The target is an S-adenosyl-L-methionine-dependent methyltransferase from Desulfoluna, or possibly one domain of it. Its binding site is a mostly helical surface with some loop residues, and the binder is a 121-residue nanobody.

Target sequence: MHEQNQTTIDVCTSLFWHLSDKGLGPSEVNRLVKDVFCILQDGGTFTVGFINHQLNSMGWTGHIIDEDAIELVLTILKNEFDYSISTHTVH

Starting binder: QVQLVESGGGLVQAGGSLRLSCTASGYTVSDNPNAWYRQAPGKERELVAAIYFSGFTTYADSVKGRFTISRDNTKNTVSLQMDSLKPEDTAVYYCNALILDRPDFTFFMFWGQGTQVTVSS

Structure prediction before any mutation:
Amino acid sequence: MHEQNQTTIDVCTSLFWHLSDKGLGPSEVNRLVKDVFCILQDGGTFTVGFINHQLNSMGWTGHIIDEDAIELVLTILKNEFDYSISTHTVH
Amino acid sequence: QVQLVESGGGLVQAGGSLRLSCTASGYTVSDNPNAWYRQAPGKERELVAAIYFSGFTTYADSVKGRFTISRDNTKNTVSLQMDSLKPEDTAVYYCNALILDRPDFTFFMFWGQGTQVTVSS
């Protein structure tokens, strides 16, 4: 319900605050979102474990992103970055 | 140049109220999300209350029903009304702005200097 009424700015805000609570600052959030974009464009079926494994190969340490954060990223991609064109290349 | 200046902190007895104010310059408070964080001695900084671009508000569970975040675009301020204060609310309270550059999906985060709130039992 809450997410159905949010603008893209609100979704970005939710993502930022979610990741910031995990200790990431703005530059890390910006980098992480771009790295997740790259993973989603290259993968077929994905899990949280798969995404974090790929992130580790890109220089991230530990378990960086959870299902809630991934869902917010997908919503941003859908709403603001022509994700519908990119999603058929990801899945 | 973004600046955030908090005011309204002080000493109050348990059960009392305080209203914190954050005066913003360099951006418009209604165009961006804003938040209040707090940090007690020996603890990590925690998000207390947030107001989204759309006007939606969220609160930490520990303050729900007692604290209210609001904004006033005329004065370019963000406020935190704190009612039914408890000793565990004692902390430095920080105003926060999150400014999004939408073309590049780049977040910029700005902090005030903080204002002390002390709740005596």
């Amino acid at each position: 319900m809450h997410e159905q009424n949010q603008t893209t700015i609100d979704v970005c805000t939710s993502l930022f605050w979610h990741l910031s609570d995990k200790g990431l600052g703005p530059s890390e959030v910006n980098r992480l979102v771009k790295d997740v974009f790259c993973i989603l464009q290259d993968g077929g079926t994905f899990t949280v474990g798969f995404i974090n494994h790929q992130l580790n190969s890109m220089g991230w340490t530990g378990h960086i992103i959870d299902e809630d954060a991934i869902e917010l990223v997908l919503t941003i991609l859908k709403n603001e970055f022509d994700y519908s064109i990119s999603t058929h290349t990801v899945h | 140049q973004v600046q955030l200046v908090e005011s309204g902190g002080g000493l109050v007895q348990a059960g009392g109220s305080l209203r914190l104010s954050c005066t913003a310059s360099g951006y418009t408070v209604s165009d961006n999300p804003n938040a209040w964080y707090r940090q007690a001695p020996g603890k990590e900084r925690e998000l207390v209350a947030a107001i989204y671009f759309s006007g939606f508000t969220t609160y930490a569970d520990s303050v729900k029903g007692r604290f209210t975040i609001s904004r006033d675009n005329t004065k370019n301020t963000v406020s935190l009304q704190m009612d039914s204060l408890k000793p565990e609310d004692t902390a430095v309270y920080y105003c926060n702005a999150l400014i999004l550059d939408r073309p590049d999906f780049t977040f910029f985060m700005f902090w005030g200097q903080g204002t002390q709130v002390t709740v005596s039992s």

Residues are numbered sequentially along each chain, with no antibody numbering scheme. At the start, the binder's CDR2 loop meets target I9, D10, T13, S14 and W17, CDR1 touches target T13, and CDR3 covers a largely nonpolar patch that includes target C12, F16, V29 and F81. Every structure and outcome here is a computed prediction, and none has been checked by experiment.

## Step 1: F53E

In CDR2, F53 rests against target I9 and makes a backbone hydrogen bond to target D10. Is F53E bad news for binding?

No, good news: predicted binding rises, and this design becomes the running best. E53 keeps both contacts and adds a hydrogen bond to target T7. A polar side chain seems to suit this spot better than the ring, even with the like charge of target D10 nearby.

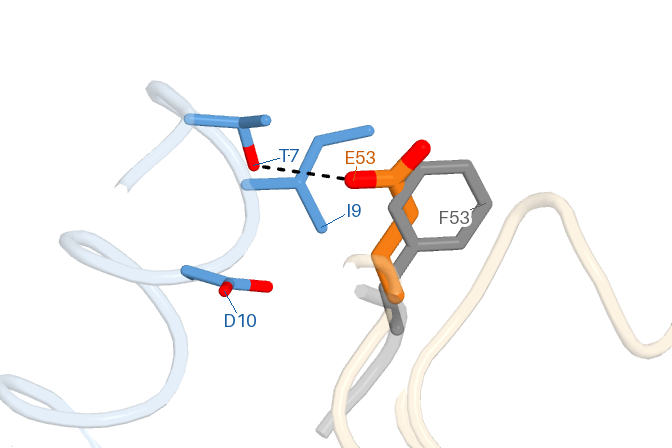
F53E, with the old side chain in gray, the new one in orange, and target T7, I9 and D10 in blue. These views use one predicted model apiece and draw its polar contacts as dashes; the description keeps to bonds found in a majority of the models.

## Step 2: F56Y

F56, also in CDR2, lies against target H2. Does F56Y weaken the interaction?

No, the modelled interaction is essentially unaffected, so the running best keeps F56. Tyrosine meets the same histidine, and its extra hydroxyl apparently adds little.

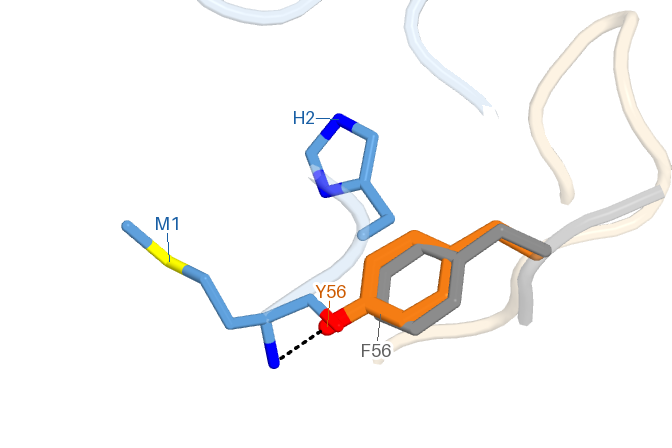
F56Y beside target M1 and H2.

## Step 3: D31N

D31 in CDR1 only grazes target I9. Is D31N a help, a hindrance, or neither?

Neither, really, according to the prediction, and the edit is dropped. N31 makes the same faint contact, so the position is probably too peripheral for the lost charge to matter.

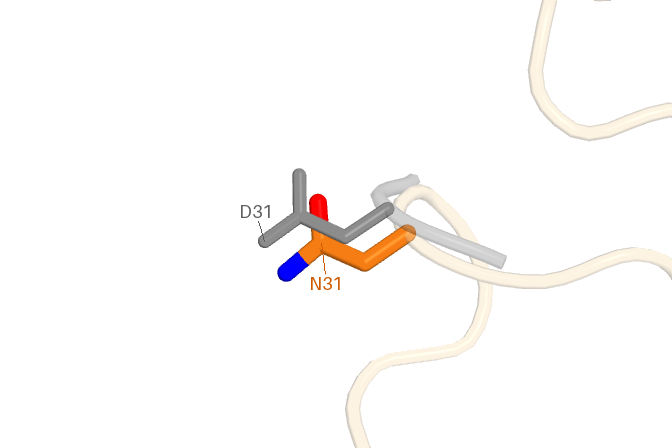
D31N, with no target residue close enough to be drawn.

## Step 4: P33G, E53A and F56G

P33 in CDR1 sits against target T13. In CDR2, E53 contacts target T7, I9 and D10, and F56 touches target H2. Are P33G, E53A and F56G together favourable or unfavourable for binding?

Unfavourable, as computed, and the running best stands. G33 hardly reaches target T13, A53 retains only the backbone bond to target D10, and G56 has no lasting contact. Trimming the side chains likely removes useful contact surface, though no single edit can be blamed.

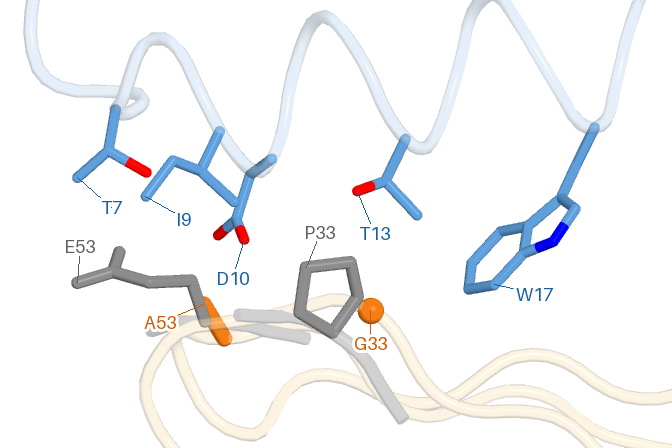
E53A and P33G with target T7, I9, D10, T13 and W17.

## Step 5: S54N, D104Q and T106G

S54 in CDR2 hydrogen bonds to target D10 through both backbone and side chain. In CDR3, D104 brushes target K34, while T106 hydrogen bonds to that lysine and leans on target N30. What do S54N, D104Q and T106G do to binding strength?

Predicted binding strength falls sharply, and none of the edits is kept. The binder can no longer be placed reliably, so its new contacts are unknown. Crowding at position 54 or a looser CDR3 could contribute, but the effects cannot be separated.

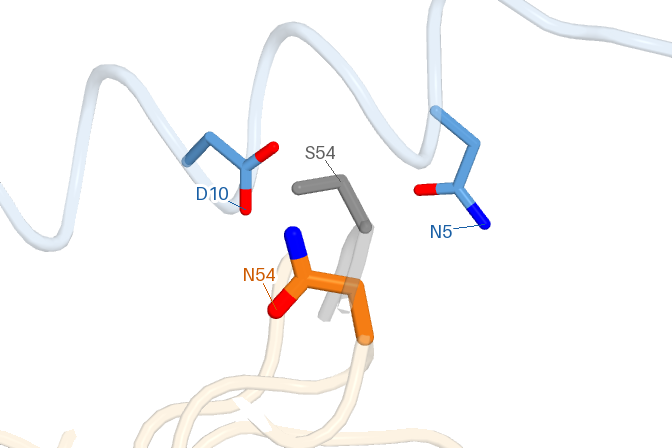
S54N near target N5 and D10.

## Step 6: M109E

M109 in CDR3 lies against target F16. If the binder carried M109E, would its binding get stronger?

Yes, it is predicted to get stronger, and M109E joins the running best. E109 touches both F16 and P26 on the target. Its methylene groups may supply the packing while its charged tip stays in water, but no salt bridge appears, and the contacts explain the gain only in part.

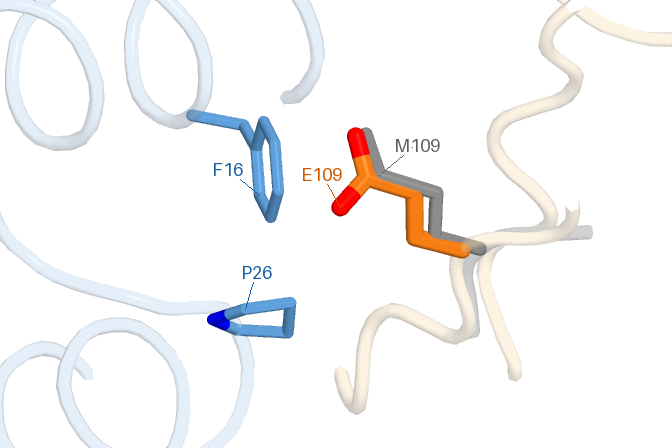
M109E with target F16 and P26.

## Step 7: S54F

Binder S54 still holds target D10 through its backbone and hydroxyl. Is S54F bad news for binding?

Yes, predicted binding suffers badly, and serine stays. No dependable arrangement of the complex emerges. A plausible reason is that a bulky ring cannot fit where CDR2 comes so close to the target's aspartate.

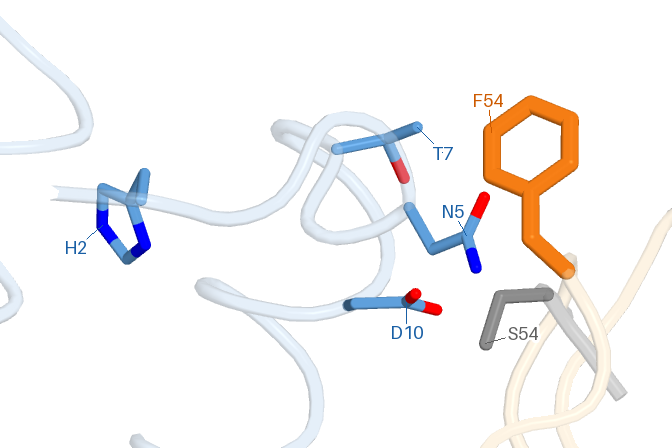
S54F among target H2, N5, T7 and D10.

## Step 8: F56Y with E109 in place

In the current running best, binder F56 makes no consistent contact with the target. Does F56Y weaken the interaction here?

No, the computed interaction is about the same, and F56 is retained. Y56 does reach target H2, but that contact appears to be worth little.

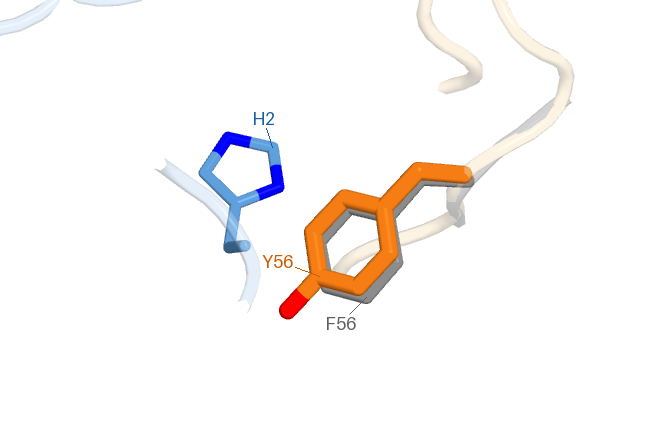
F56Y next to target H2.

## Step 9: E53Q and F105V

Binder E53 hydrogen bonds to target T7, touches target I9, and bonds through its backbone to the similarly charged target D10. F105 in CDR3 nestles among target C12, F37, I76, E80 and F81. What is the verdict on E53Q with F105V: a help, a hindrance, or neither?

A help, by prediction, and both edits are carried forward. Q53 loses the bond to target T7 but keeps the other contacts. V105 touches just F37 and F81 on the target, and binder L100 now reaches target I9. Relief of charge repulsion, a better-seated CDR3, or both could account for the gain.

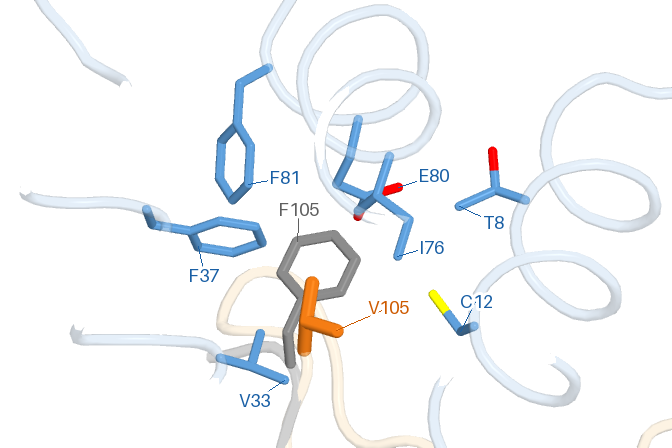
F105V with target T8, C12, V33, F37, I76, E80 and F81.

## Step 10: F107E

F107 in CDR3 presses against target C12, F16 and V29, and its backbone hydrogen bonds to target N30. Is F107E favourable or unfavourable for binding?

Strongly unfavourable in the prediction, so F107 stays. The variant has no trustworthy position on the target. Glutamate probably fails because it removes the ring and brings a charge into a nonpolar patch, where shedding water is costly.

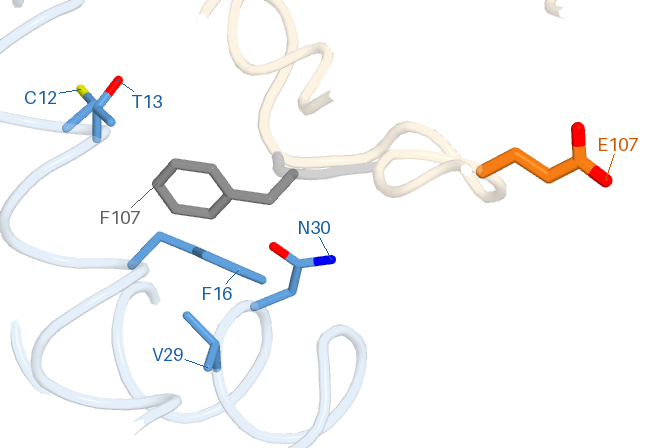
F107E laid onto the earlier design's pose, with target C12, T13, F16, V29 and N30.

## Step 11: D104W

Binder D104 makes only glancing contact with target K34. What is the impact of D104W on binding strength?

Modelled binding strength decreases, and the edit is set aside. W104 reaches target F81, and binder V105 gains target V33. Elsewhere, however, binder P33 loses target W17 and binder Y52 loses its packing against target S14. The large ring may shift the whole binder, gaining contact at CDR3 at the expense of the other loops.

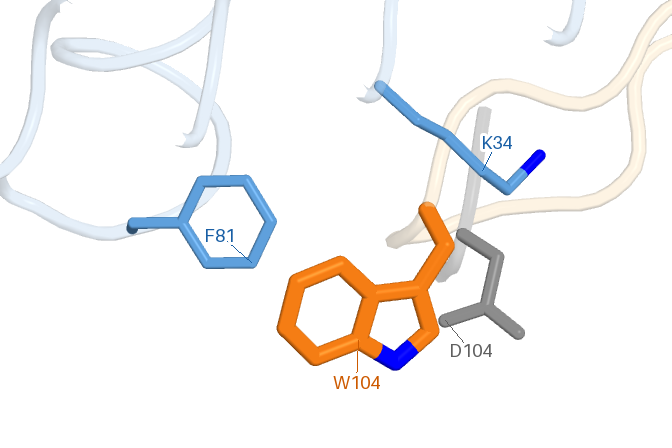
D104W with target K34 and F81.

## Step 12: P33H

In the running best, binder P33 is tucked against target T13 and W17. With P33H, would binding get stronger?

No, it is expected to weaken greatly, and proline stays. H33 keeps both contacts and hydrogen bonds to target W17, while binder Q53 gains a bond to target T7. Yet binder A50 and Y52 both lose target W17, and Y52 also loses its packing against target S14. The larger side chain seems to wedge CDR2 away from the tryptophan.

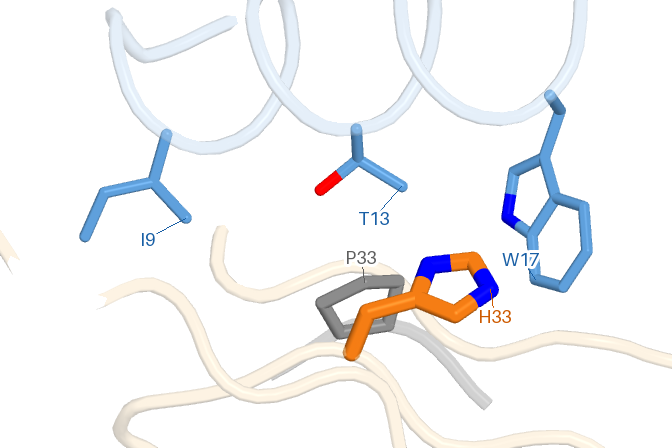
P33H beside target I9, T13 and W17.

## Step 13: T106P

T106 in CDR3 hydrogen bonds to target K34. Is T106P bad news for binding?

Yes, predicted binding suffers severely, and the running best is unchanged. The model settles on no convincing complex. Proline removes the hydroxyl and constrains the backbone, which could both break the bond to the lysine and misplace the binder's neighbouring F107.

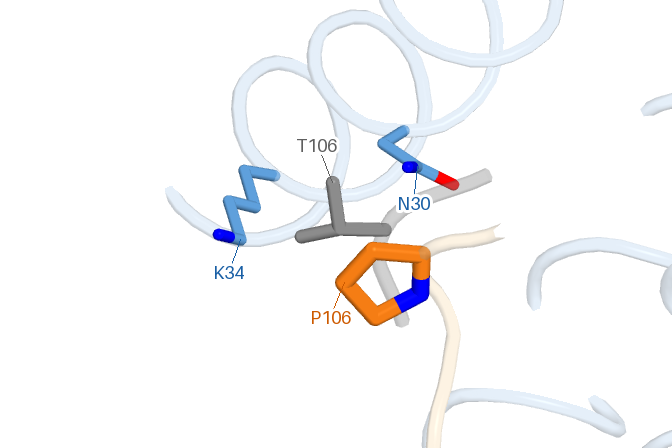
T106P near target N30 and K34.

## Step 14: L98K, P103Y and T106E

Within CDR3, L98 rests on target T13 and F16, P103 skims target F81, and T106 bonds to target K34. Do L98K, P103Y and T106E weaken the interaction?

Yes, the computed interaction is far weaker, and all three are discarded. The binder's placement is too uncertain to read contacts from. A lysine charge against target F16 is one suspect, and the loss of threonine at binder position 106 is another, but no edit is isolated here.

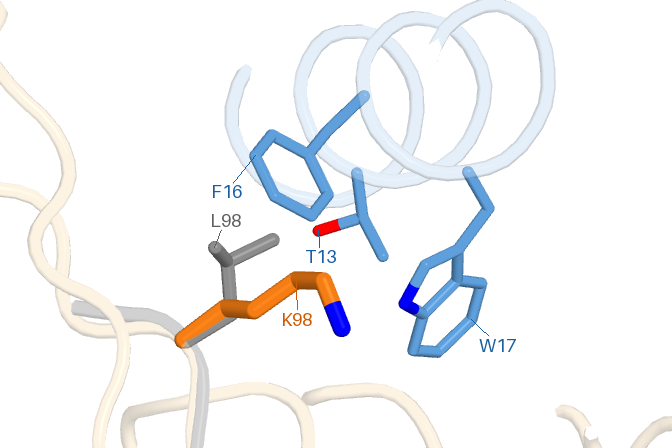
L98K laid onto the earlier design's pose, with target T13, F16 and W17.

## Step 15: P33L

The compact ring of binder P33 touches target T13 and W17. Is P33L a help, a hindrance, or neither?

A large hindrance, as predicted, and it is not kept. L33 touches the same residues, binder L47 and T58 gain contact with target W17, and binder Q53 bonds to target T7. These contacts do not explain the loss, although together with P33H the result suggests that there is little room at this position.

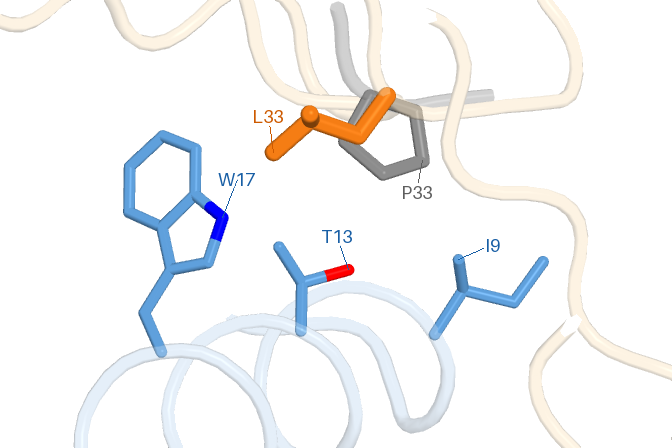
P33L with target I9, T13 and W17.

## Step 16: P33A, I99L and R102M

Binder P33 contacts target T13 and W17. In CDR3, I99 has no stable contact with the target, and R102 forms a salt bridge with target E80. Is the combination of P33A, I99L and R102M favourable or unfavourable?

Favourable in the model, and all three enter the running best. A33 keeps proline's contacts, L99 stays off the interface, and M102 lies against target E80, while binder Y52 loses its packing against target S14. The contacts offer no clear explanation and no edit can take sole credit, but the salt bridge appears dispensable in this combination.

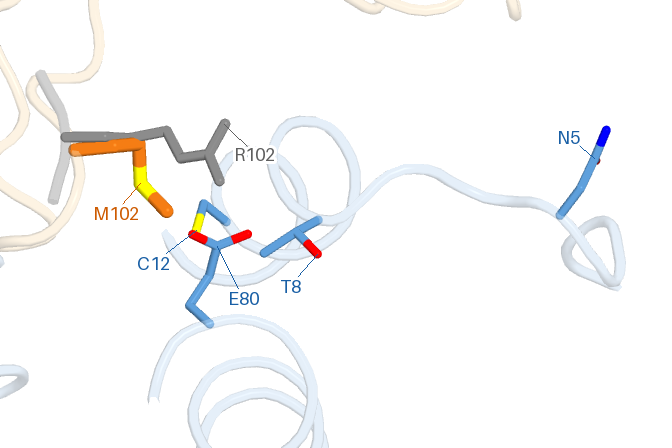
R102M with target N5, T8, C12 and E80.

## Step 17: S54Y

Binder S54 remains hydrogen bonded to target D10 through backbone and side chain. How does S54Y affect binding strength?

Predicted binding strength decreases, so serine is retained. Y54 lies against target T7 and I9, and neither it nor binder Q53 bonds to target D10. Q53 bonds to target T13 instead, and binder Y52 regains packing against target S14, but binder A33 and F107 lose packing against target T13 and N30, respectively. The ring likely pushes CDR2 off the aspartate, in keeping with S54F.

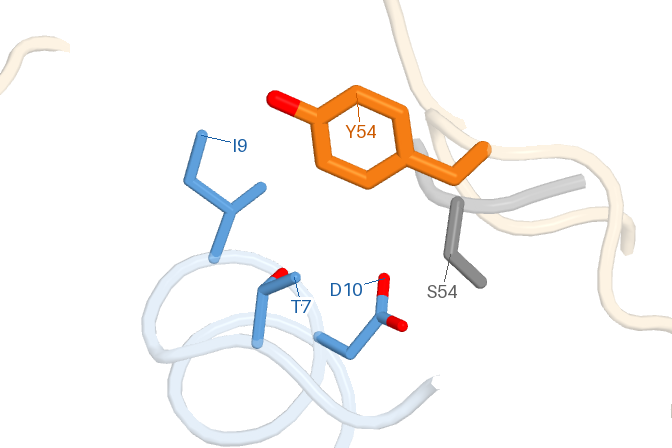
S54Y beside target T7, I9 and D10.

## Step 18: S54G

S54G removes the hydroxyl that binder S54 offers to target D10. If the binder carried this edit, would binding get stronger?

No, predicted binding stays about the same, and the running best keeps serine. G54 preserves the backbone bond to target D10. Small size and backbone placement therefore seem to matter more here than the hydroxyl.

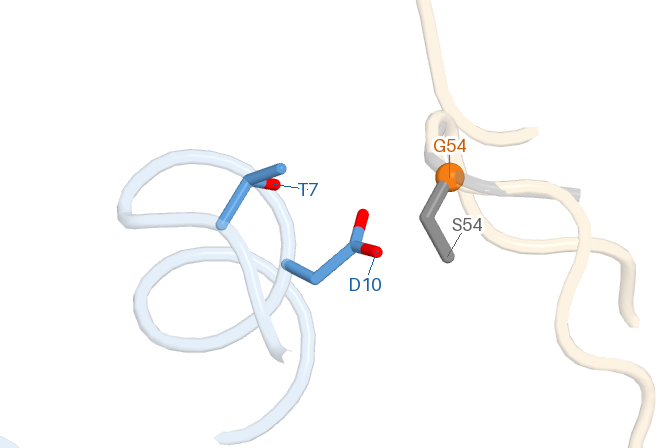
S54G with target T7 and D10.

## Which design is best overall?

The design from step 16 is the best, with far stronger predicted binding than the start and a confidently modelled interface. Relative to the starting binder, it carries P33A, F53Q, I99L, R102M, F105V and M109E.

Final binder: QVQLVESGGGLVQAGGSLRLSCTASGYTVSDNANAWYRQAPGKERELVAAIYQSGFTTYADSVKGRFTISRDNTKNTVSLQMDSLKPEDTAVYYCNALLLDMPDVTFFEFWGQGTQVTVSS

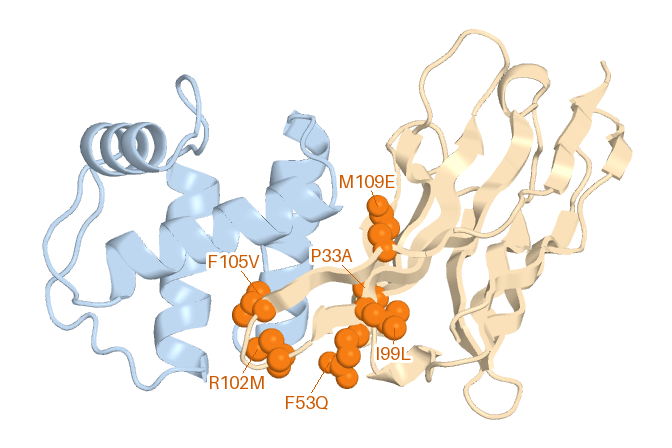
The whole final complex, with the target in pale blue, the binder in pale orange, and side chains that differ from the start as orange spheres.

## What does this target want from a binder?

Around target D10, T13 and W17, the predictions favor a close fit. The backbone at binder positions 53 and 54 bonds to target D10, and does best with a polar residue at 53 and serine or glycine at 54. Binder Y52 hydrogen bonds to target S14 and joins binder A50 against target W17, though neither position is varied. Binder position 33 suits a compact residue, alanine or proline.

Around target C12 and F16, the predictions favor nonpolar cover from CDR3: the ring of F107, supported by L98 and L100. Threonine is worth keeping at binder position 106, since every design that replaces it fares far worse, although only proline is tested alone. Glutamate is preferred to methionine at 109, while V105 and M102 are supported only as parts of combined edits.

The predictions argue against bulky side chains at binder positions 33 and 54, tryptophan at 104, proline at 106, and a negative charge in place of F107. They favor preserving the close fit across all three loops over adding contacts that disturb it.